# Designing a minibinder for an Agrococcus DUF2695 protein

How can a small protein cover exposed hydrophobic side chains while also accommodating the charges around them? That is the problem posed by this largely helical site on a DUF2695 domain-containing protein from Agrococcus, where leucines and aromatic rings lie among glutamates and arginines.

Target sequence: MEDPAAAPIVAEAEAHIGELLALWLTPRPGECLPCFLHRSVEAFGCQNDLRFASRYRDLVAPRATRLRERLEACGGYCDCEALMNVFEPARHLWTPAYEEERPGGGAVCSDAEPPERMPPCGGVRRASTRPCGNWYALRRLYSGRLRRRRW

Starting binder, 82 residues: SRAERRRALGRLYRKLGAEIFERFLRAVRAAEEAETPPEFLRRLRDAIRRAAGDDEEIARELFAVIASYQPDDPGFRRELER

Computed backbone of the complex, before any changes:
């Protein structure tokens, strides 16, 4: 099929749409796993699977062949569970817990609250599955003692 | 595939005409200015609906070609069309 006036316009359109969609639907350079998951779930919702985590693994960290298993072992069976059970905003980003004394005795407590918005991704090394500094991950010991901030 | 997307866009170019098609492309490019993914989707949806006007078949074809960029994500089309 040929319309000579249309062919370059159509080819350019196909490329531009692809570049635009890649900007929003795939990980950005240096973007960490939980930052990508967070913005993807915010926009598109969770579909009860690890679709966005798998996309991250396939495009950014192809050598992390056990990423799904690691997330599931920590309770992340879908993208939203990964954001709830495997990662959480770093503690310095939370509103601290506090107590408020009342006249006449007693106390009112307010729990620490997560941030309303995450700051921009702090960046990770090429092919990394680690969170950037905006997130905290995995607190369990594996084969002995592990530092809590490592994943 | 790329070839399939180009064929679909070529058909849409013929149905819409050059002026509407190029206006659609300008609106799609402007969606890059979105600050959040929901805003991006809203702008992209609006560009599609403006190009199609009242022609429901054209709208469906535009949504389909855009969705074909992520064939492994069936929810993408649902959220796009919302």

All structures and outcomes here are computed rather than measured, with each effect drawn from a comparison of predicted interfaces. Every trial makes substitutions in the best binder so far, called the working design.

## Helix 3 and the loop before it

Trial 1. For predicted binding, is p.Leu44Gly an upgrade or a downgrade?

Result: A large downgrade, with no reliable bound arrangement. The binder's Leu44, in helix 3, only grazes target Leu21, so that contact explains little. Glycine may instead destabilize the helix or leave a cavity in the binder's core.

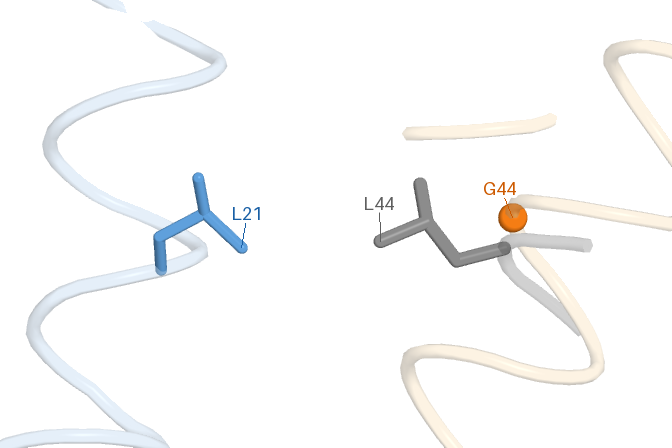
The p.Leu44Gly variant is laid onto the earlier design's pose, with the old side chain in gray, the new residue in orange and target Leu21 in blue. Dashes in these pictures mark polar contacts in a single prediction; the description keeps to bonds found in a majority of the models.

Trial 2. Does predicted binding drop with p.Glu35Asn/p.Pro37Leu?

Result: Yes, steeply, and the binder cannot be placed with confidence. Its loop residue Glu35 only brushes target Trp24, while Pro37 in helix 3 rests against target Trp24, Arg39 and Ala43. Leucine may be too bulky there, though neither substitution is tested alone.

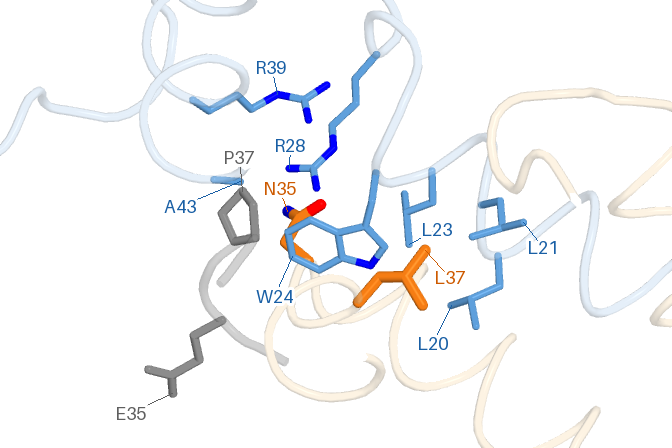
The p.Glu35Asn/p.Pro37Leu variant is laid onto the earlier pose near target Trp24, Arg39 and Ala43.

Trial 3. Is p.Pro37Gly predicted to make a weaker binder?

Result: No, a stronger one, and Gly37 joins the working design. The proline ring's contacts give way to light touches on target Trp24 and Ala43. Reduced contact does not itself explain a gain, but removing the ring may let helix 3 settle more comfortably.

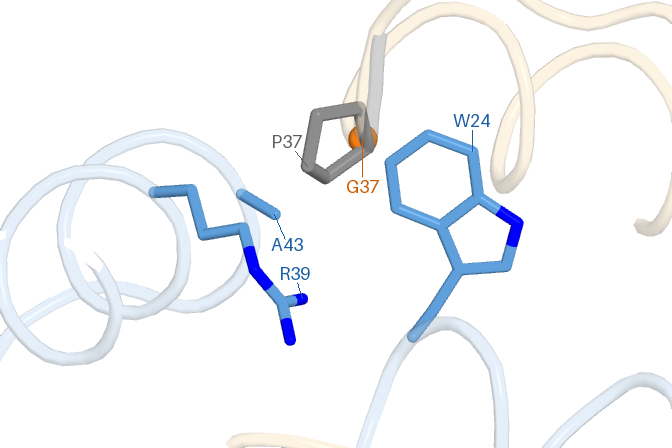
The p.Pro37Gly substitution is shown with target Trp24, Arg39 and Ala43.

## Helices 1, 4 and 5 and a connecting loop

Trial 4. Does p.Gly75Gln favour or disfavour modelled binding?

Result: It strongly disfavours it. Gly75, in binder helix 5, lightly touches target Phe44, Gln47 and Arg51. Glutamine adds hydrogen bonds to target Gln47 and the Phe44 backbone, so the contacts do not explain the loss. Fitting and desolvating the amide may cost more than those bonds return.

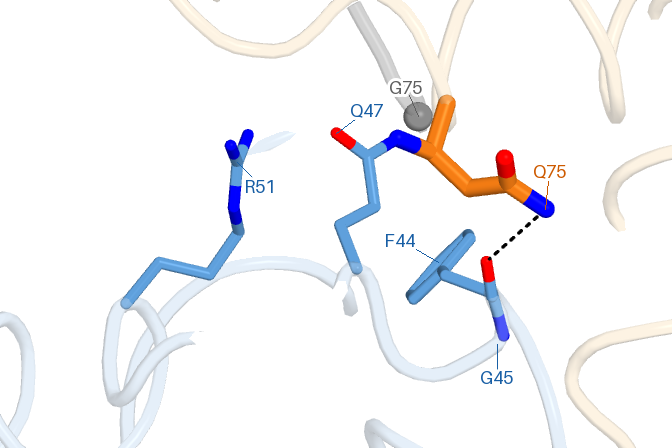
The p.Gly75Gln substitution is shown with target Phe44, Gln47 and Arg51.

Trial 5. Which direction does predicted binding move with p.Arg6Tyr?

Result: Downward. Arg6, in binder helix 1, lies against target Ala11 and forms a salt bridge with target Glu14. Tyrosine covers the target's Val10 and Ala11, which apparently does not repay the lost charge pair.

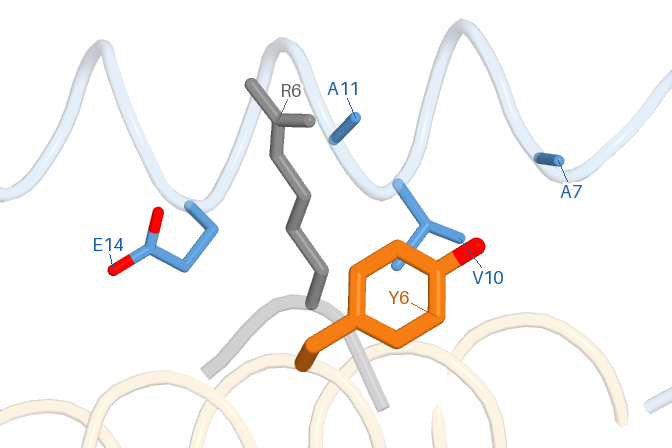
The p.Arg6Tyr substitution is shown with target Val10, Ala11 and Glu14.

Trial 6. How does p.Tyr69Phe/p.Gly75Gln rank against the working design in predicted binding?

Result: Below it. In binder helix 4, Phe69 loses tyrosine's hydrogen bond to the target's Glu14 backbone, but its ring contacts Glu14 and still covers Ile17, Gly18 and Leu21. Binder Gln75 repeats its earlier hydrogen bonds. The loss is smaller than with Gln75 alone, hinting that phenylalanine helps.

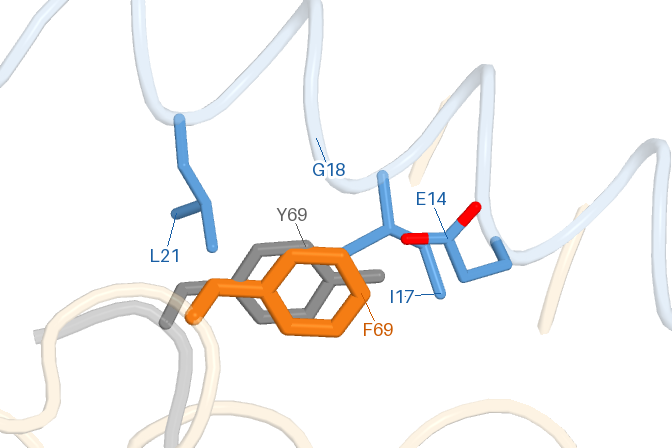
The p.Tyr69Phe substitution is shown with target Glu14, Ile17, Gly18 and Leu21.

Trial 7. Is p.Tyr69Phe/p.Asp73Leu an upgrade or a downgrade for computed binding?

Result: An upgrade, and both substitutions enter the working design. The binder's loop residue Asp73 hydrogen-bonds to target Gln47 and forms salt bridges with Arg51 and Arg55. Leucine gives these up to nestle among target Leu25, Phe44, Gln47, Arg51 and Phe52, while binder Phe69 sits as in trial 6. Burying nonpolar surface plausibly outweighs the lost charge pairs, but the credit belongs to the two substitutions together.

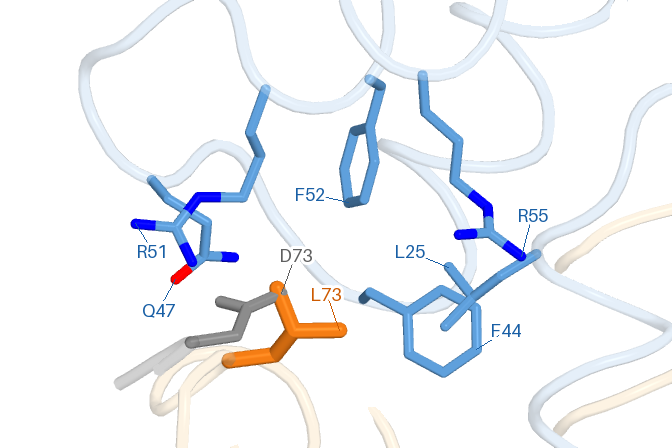
The p.Asp73Leu substitution is shown with target Leu25, Phe44, Gln47, Arg51, Phe52 and Arg55.

Trial 8. Is binding expected to drop with p.Ile66Lys?

Result: Yes, sharply, and no dependable complex emerges. Ile66, in binder helix 4, makes only glancing contact with target Leu21. Lysine probably brings a charge into hydrophobic surroundings and may disturb the binder's own fold.

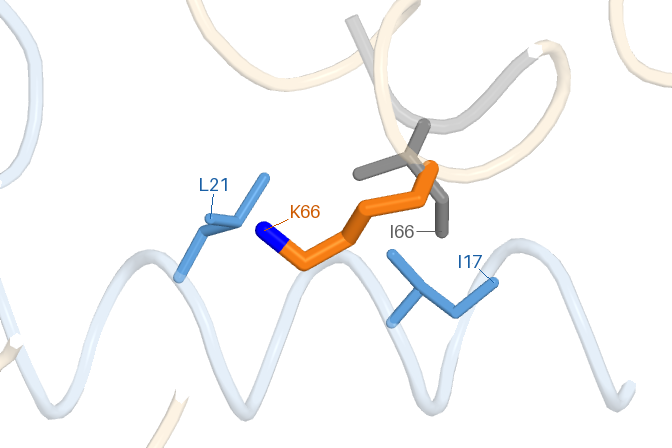
The p.Ile66Lys substitution is shown with target Ile17 and Leu21.

Trial 9. Does p.Phe76Met/p.Glu79Asp make a weaker binder in the prediction?

Result: Yes, much weaker. In binder helix 5, Met76 keeps phenylalanine's contacts with target Leu21 and Phe44 but loses the backbone-to-backbone hydrogen bond to Phe44. Binder Glu79 rests on target Ala43, which the shorter aspartate scarcely reaches. Binder Gly37 also loses its backbone hydrogen bond to target Glu42. A rigid ring may brace this region better than methionine, though either substitution could be responsible.

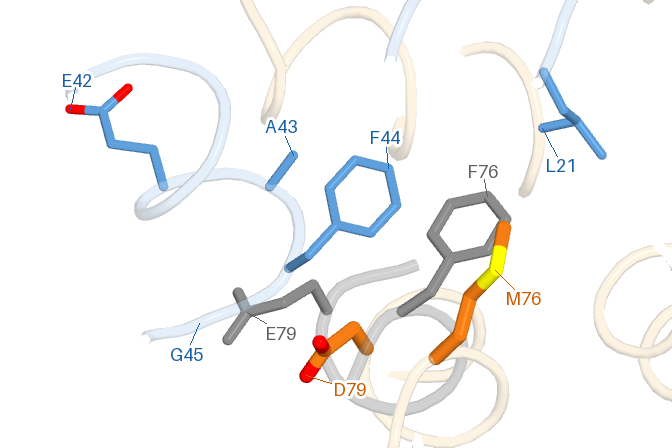
The p.Phe76Met/p.Glu79Asp pair is shown with target Leu21, Ala43 and Phe44.

## The target's first helical stretch and nearby hydrophobic surface

Trial 10. Does p.Ala18Arg favour or disfavour predicted binding?

Result: It does neither, and the working design keeps Ala18. This helix 2 alanine has no consistent partner, whereas arginine reaches target Ile9. Elsewhere, binder Tyr13 gains a hydrogen bond to target Asp3 and takes over from binder Arg6 against target Val10. These peripheral changes seem to add little.

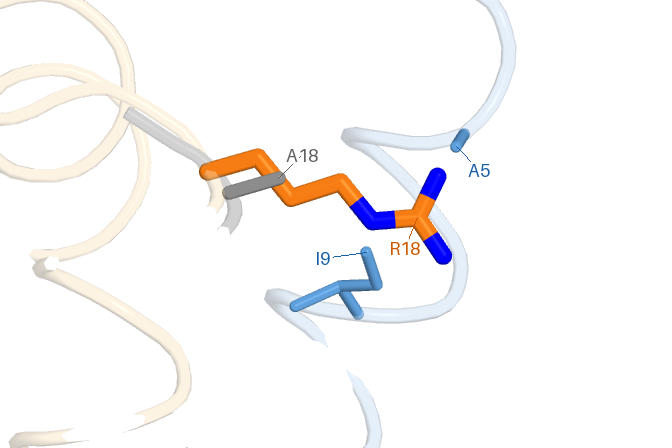
The p.Ala18Arg substitution is shown with target Ala5 and Ile9.

Trial 11. Which way does modelled binding move with p.Leu9Lys/p.Phe76Leu?

Result: Far downward, leaving the binder's placement uncertain. Its Leu9, in helix 1, lies against target Ala13 and Glu14, and its Phe76 against target Leu21 and Phe44. Lysine may bury a charge despite the nearby glutamate, and leucine may underfill the ring's space. The two effects cannot be separated.

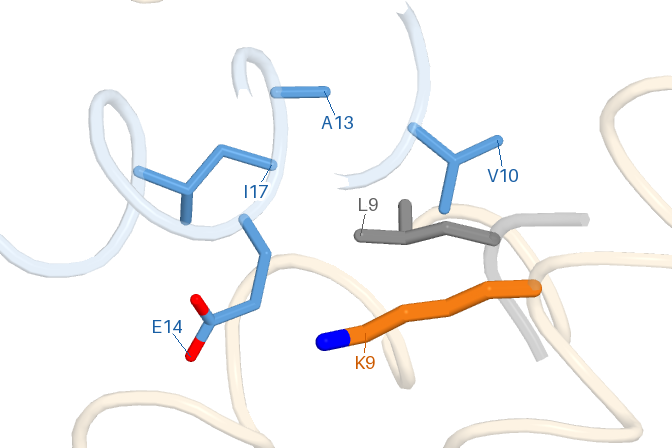
The variant carrying p.Leu9Lys is laid onto the earlier pose near target Val10, Ala13, Glu14 and Ile17.

Trial 12. Where does p.Arg5Lys/p.Leu73Ile rank in predicted binding?

Result: About level with the working design, which stays unchanged. In binder helix 1, Lys5 loses arginine's salt bridge to target Glu14. Binder Ile73 retains leucine's contacts with target Leu25, Phe44, Gln47 and Phe52, though not Arg51. Both conservative changes appear tolerated, unless their effects cancel.

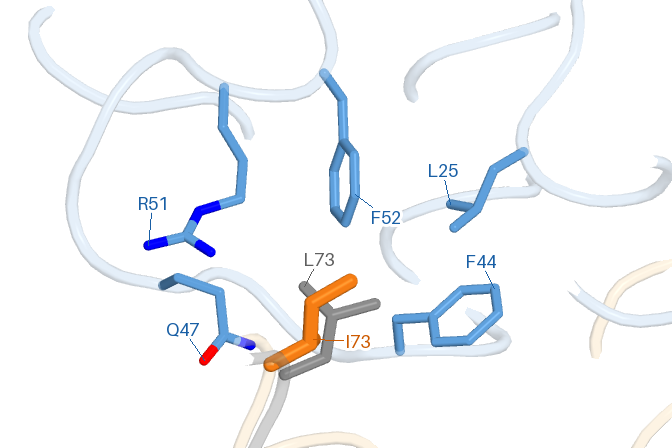
The p.Leu73Ile substitution is shown with target Leu25, Phe44, Gln47, Arg51 and Phe52.

## Around target Trp24 and out to the rim

Trial 13. For modelled binding, is p.Phe40Ile an upgrade or a downgrade?

Result: A downgrade. Phe40, in binder helix 3, spans target Leu20, Leu21 and Trp24, while isoleucine loses Leu21. Both side chains are hydrophobic, so the ring's reach and shape probably matter.

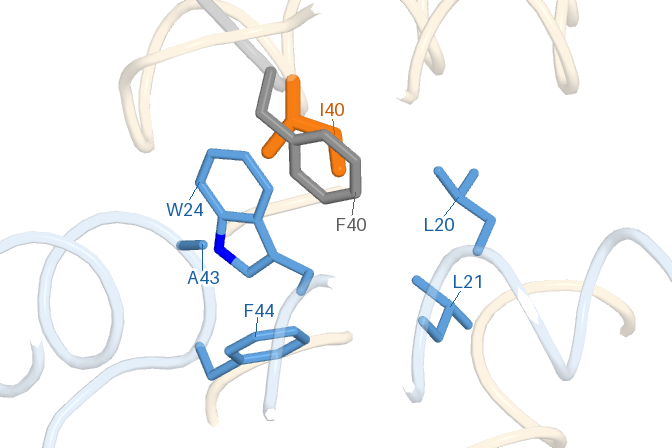
The p.Phe40Ile substitution is shown with target Leu20, Leu21 and Trp24.

Trial 14. Does computed binding drop with p.Phe40Arg/p.Phe69Pro?

Result: Yes, severely, with no trustworthy binding geometry. Arginine puts a charge where binder Phe40 meets target Leu20, Leu21 and Trp24. Proline removes the ring covering target Ile17 and Gly18 and may distort binder helix 4. Either could account for the loss.

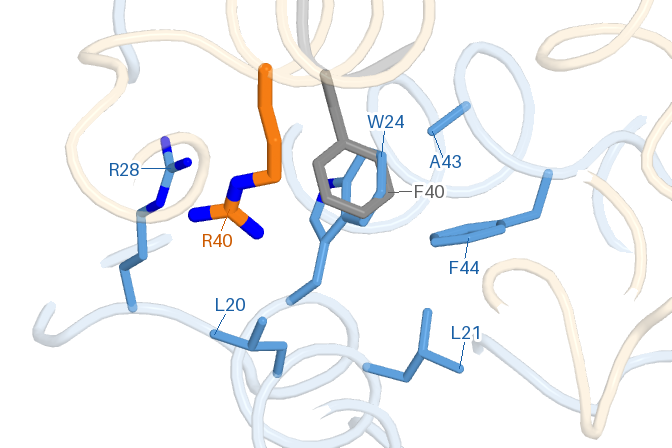
The p.Phe40Arg substitution is shown with target Leu20, Leu21, Trp24 and Arg28.

Trial 15. Is p.Thr36Ser/p.Pro38Ala expected to make a weaker binder?

Result: No, a stronger one, and the working design takes both. In the binder's loop, Ser36 skims target Trp24 and Glu42 much as threonine does. In helix 3, Ala38 keeps proline's contact with target Glu42 and adds a backbone hydrogen bond to it. Unlike proline, alanine has a backbone NH to donate, a plausible explanation although the substitution is not isolated. Binder Phe40 also reaches target Phe44, and binder Gly75 gains a backbone hydrogen bond to target Gln47.

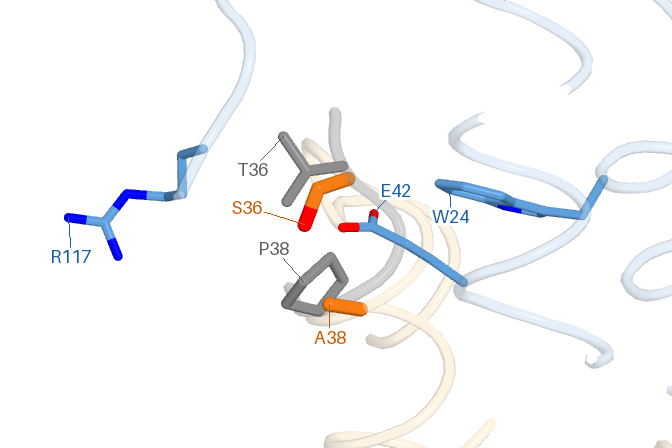
The p.Thr36Ser/p.Pro38Ala pair is shown with target Trp24, Glu42 and Arg117.

Trial 16. Does p.Arg2Lys/p.Phe40Glu favour or disfavour computed binding?

Result: It disfavours it. Lys2, in binder helix 1, still touches target Glu14 but lacks arginine's salt bridge. Binder Glu40 keeps target Trp24 and pairs with Arg39, while losing Leu20, Leu21 and Phe44. Lost hydrophobic cover would fit trial 13, though both substitutions may contribute.

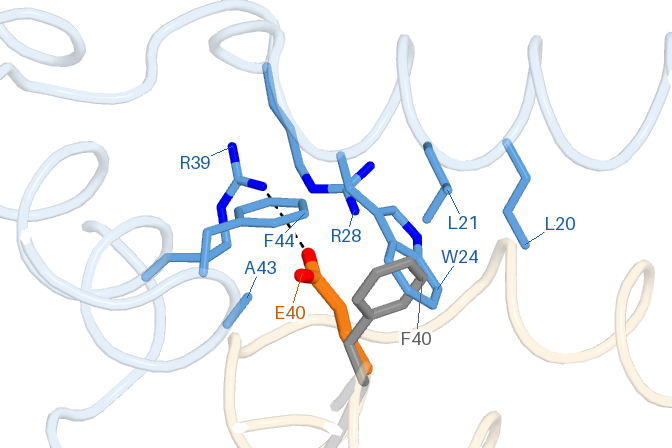
The p.Phe40Glu substitution is shown with target Leu20, Leu21, Trp24, Arg39 and Phe44.

Trial 17. Which direction does predicted binding take with p.Tyr13Lys/p.Ala31Val?

Result: It stays roughly flat, and neither substitution is kept. In binder helix 1, Lys13 preserves tyrosine's contacts with target Ala6 and Ile9, presumably through its hydrocarbon stem. In helix 2, Ala31's faint touch on target Trp24 becomes a valine contact with target Leu20, without net benefit to the pair.

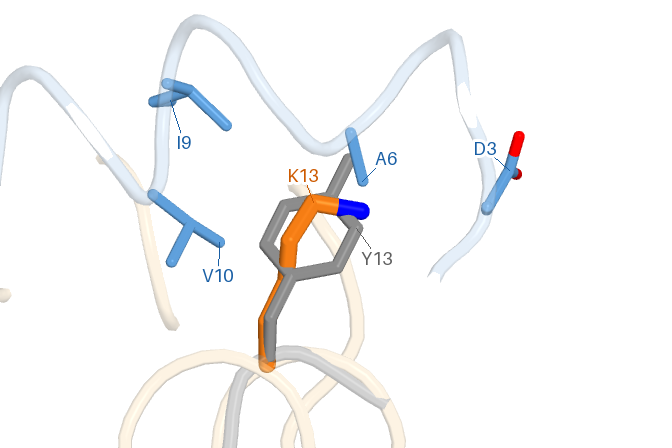
The p.Tyr13Lys substitution is shown with target Asp3, Ala6, Ile9 and Val10.

## The whole interface

The best design comes from trial 15 and carries p.Thr36Ser/p.Pro37Gly/p.Pro38Ala/p.Tyr69Phe/p.Asp73Leu. Its interface is confidently modelled, and its predicted binding is far better than the starting binder's.

Final sequence: SRAERRRALGRLYRKLGAEIFERFLRAVRAAEEAESGAEFLRRLRDAIRRAAGDDEEIARELFAVIASFQPDLPGFRRELER

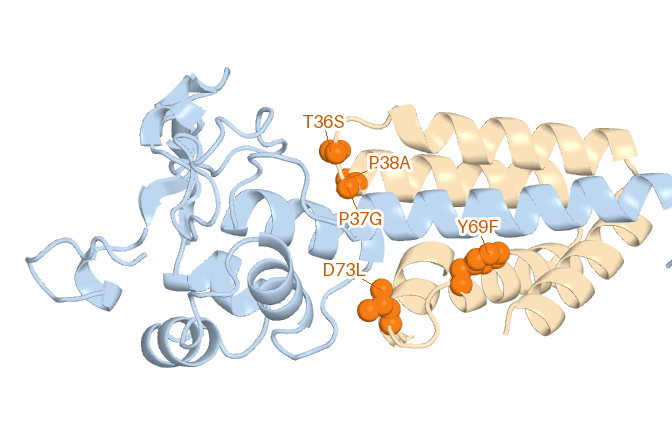
The final complex shows the target in pale blue and the binder in pale orange, with side chains that differ from the start as orange spheres.

What does this target want from a binder? The predictions favour hydrophobic cover over its Ile17, Leu20, Leu21, Trp24, Leu25 and Phe44, supplied by phenylalanines at binder positions 40, 69 and 76 and leucine or isoleucine at 73. They also favour arginine facing target Glu14, most clearly at binder position 6, and small residues in place of proline at 37 and 38, where the backbone can hydrogen-bond to target Glu42.

The predictions argue for keeping the binder's Leu44, Ile66 and probably Leu9, and for leaving position 75 as glycine. They discourage placing charges in the hydrophobic centre, shrinking its aromatic side chains, or adding a bulky polar group merely because it can form hydrogen bonds.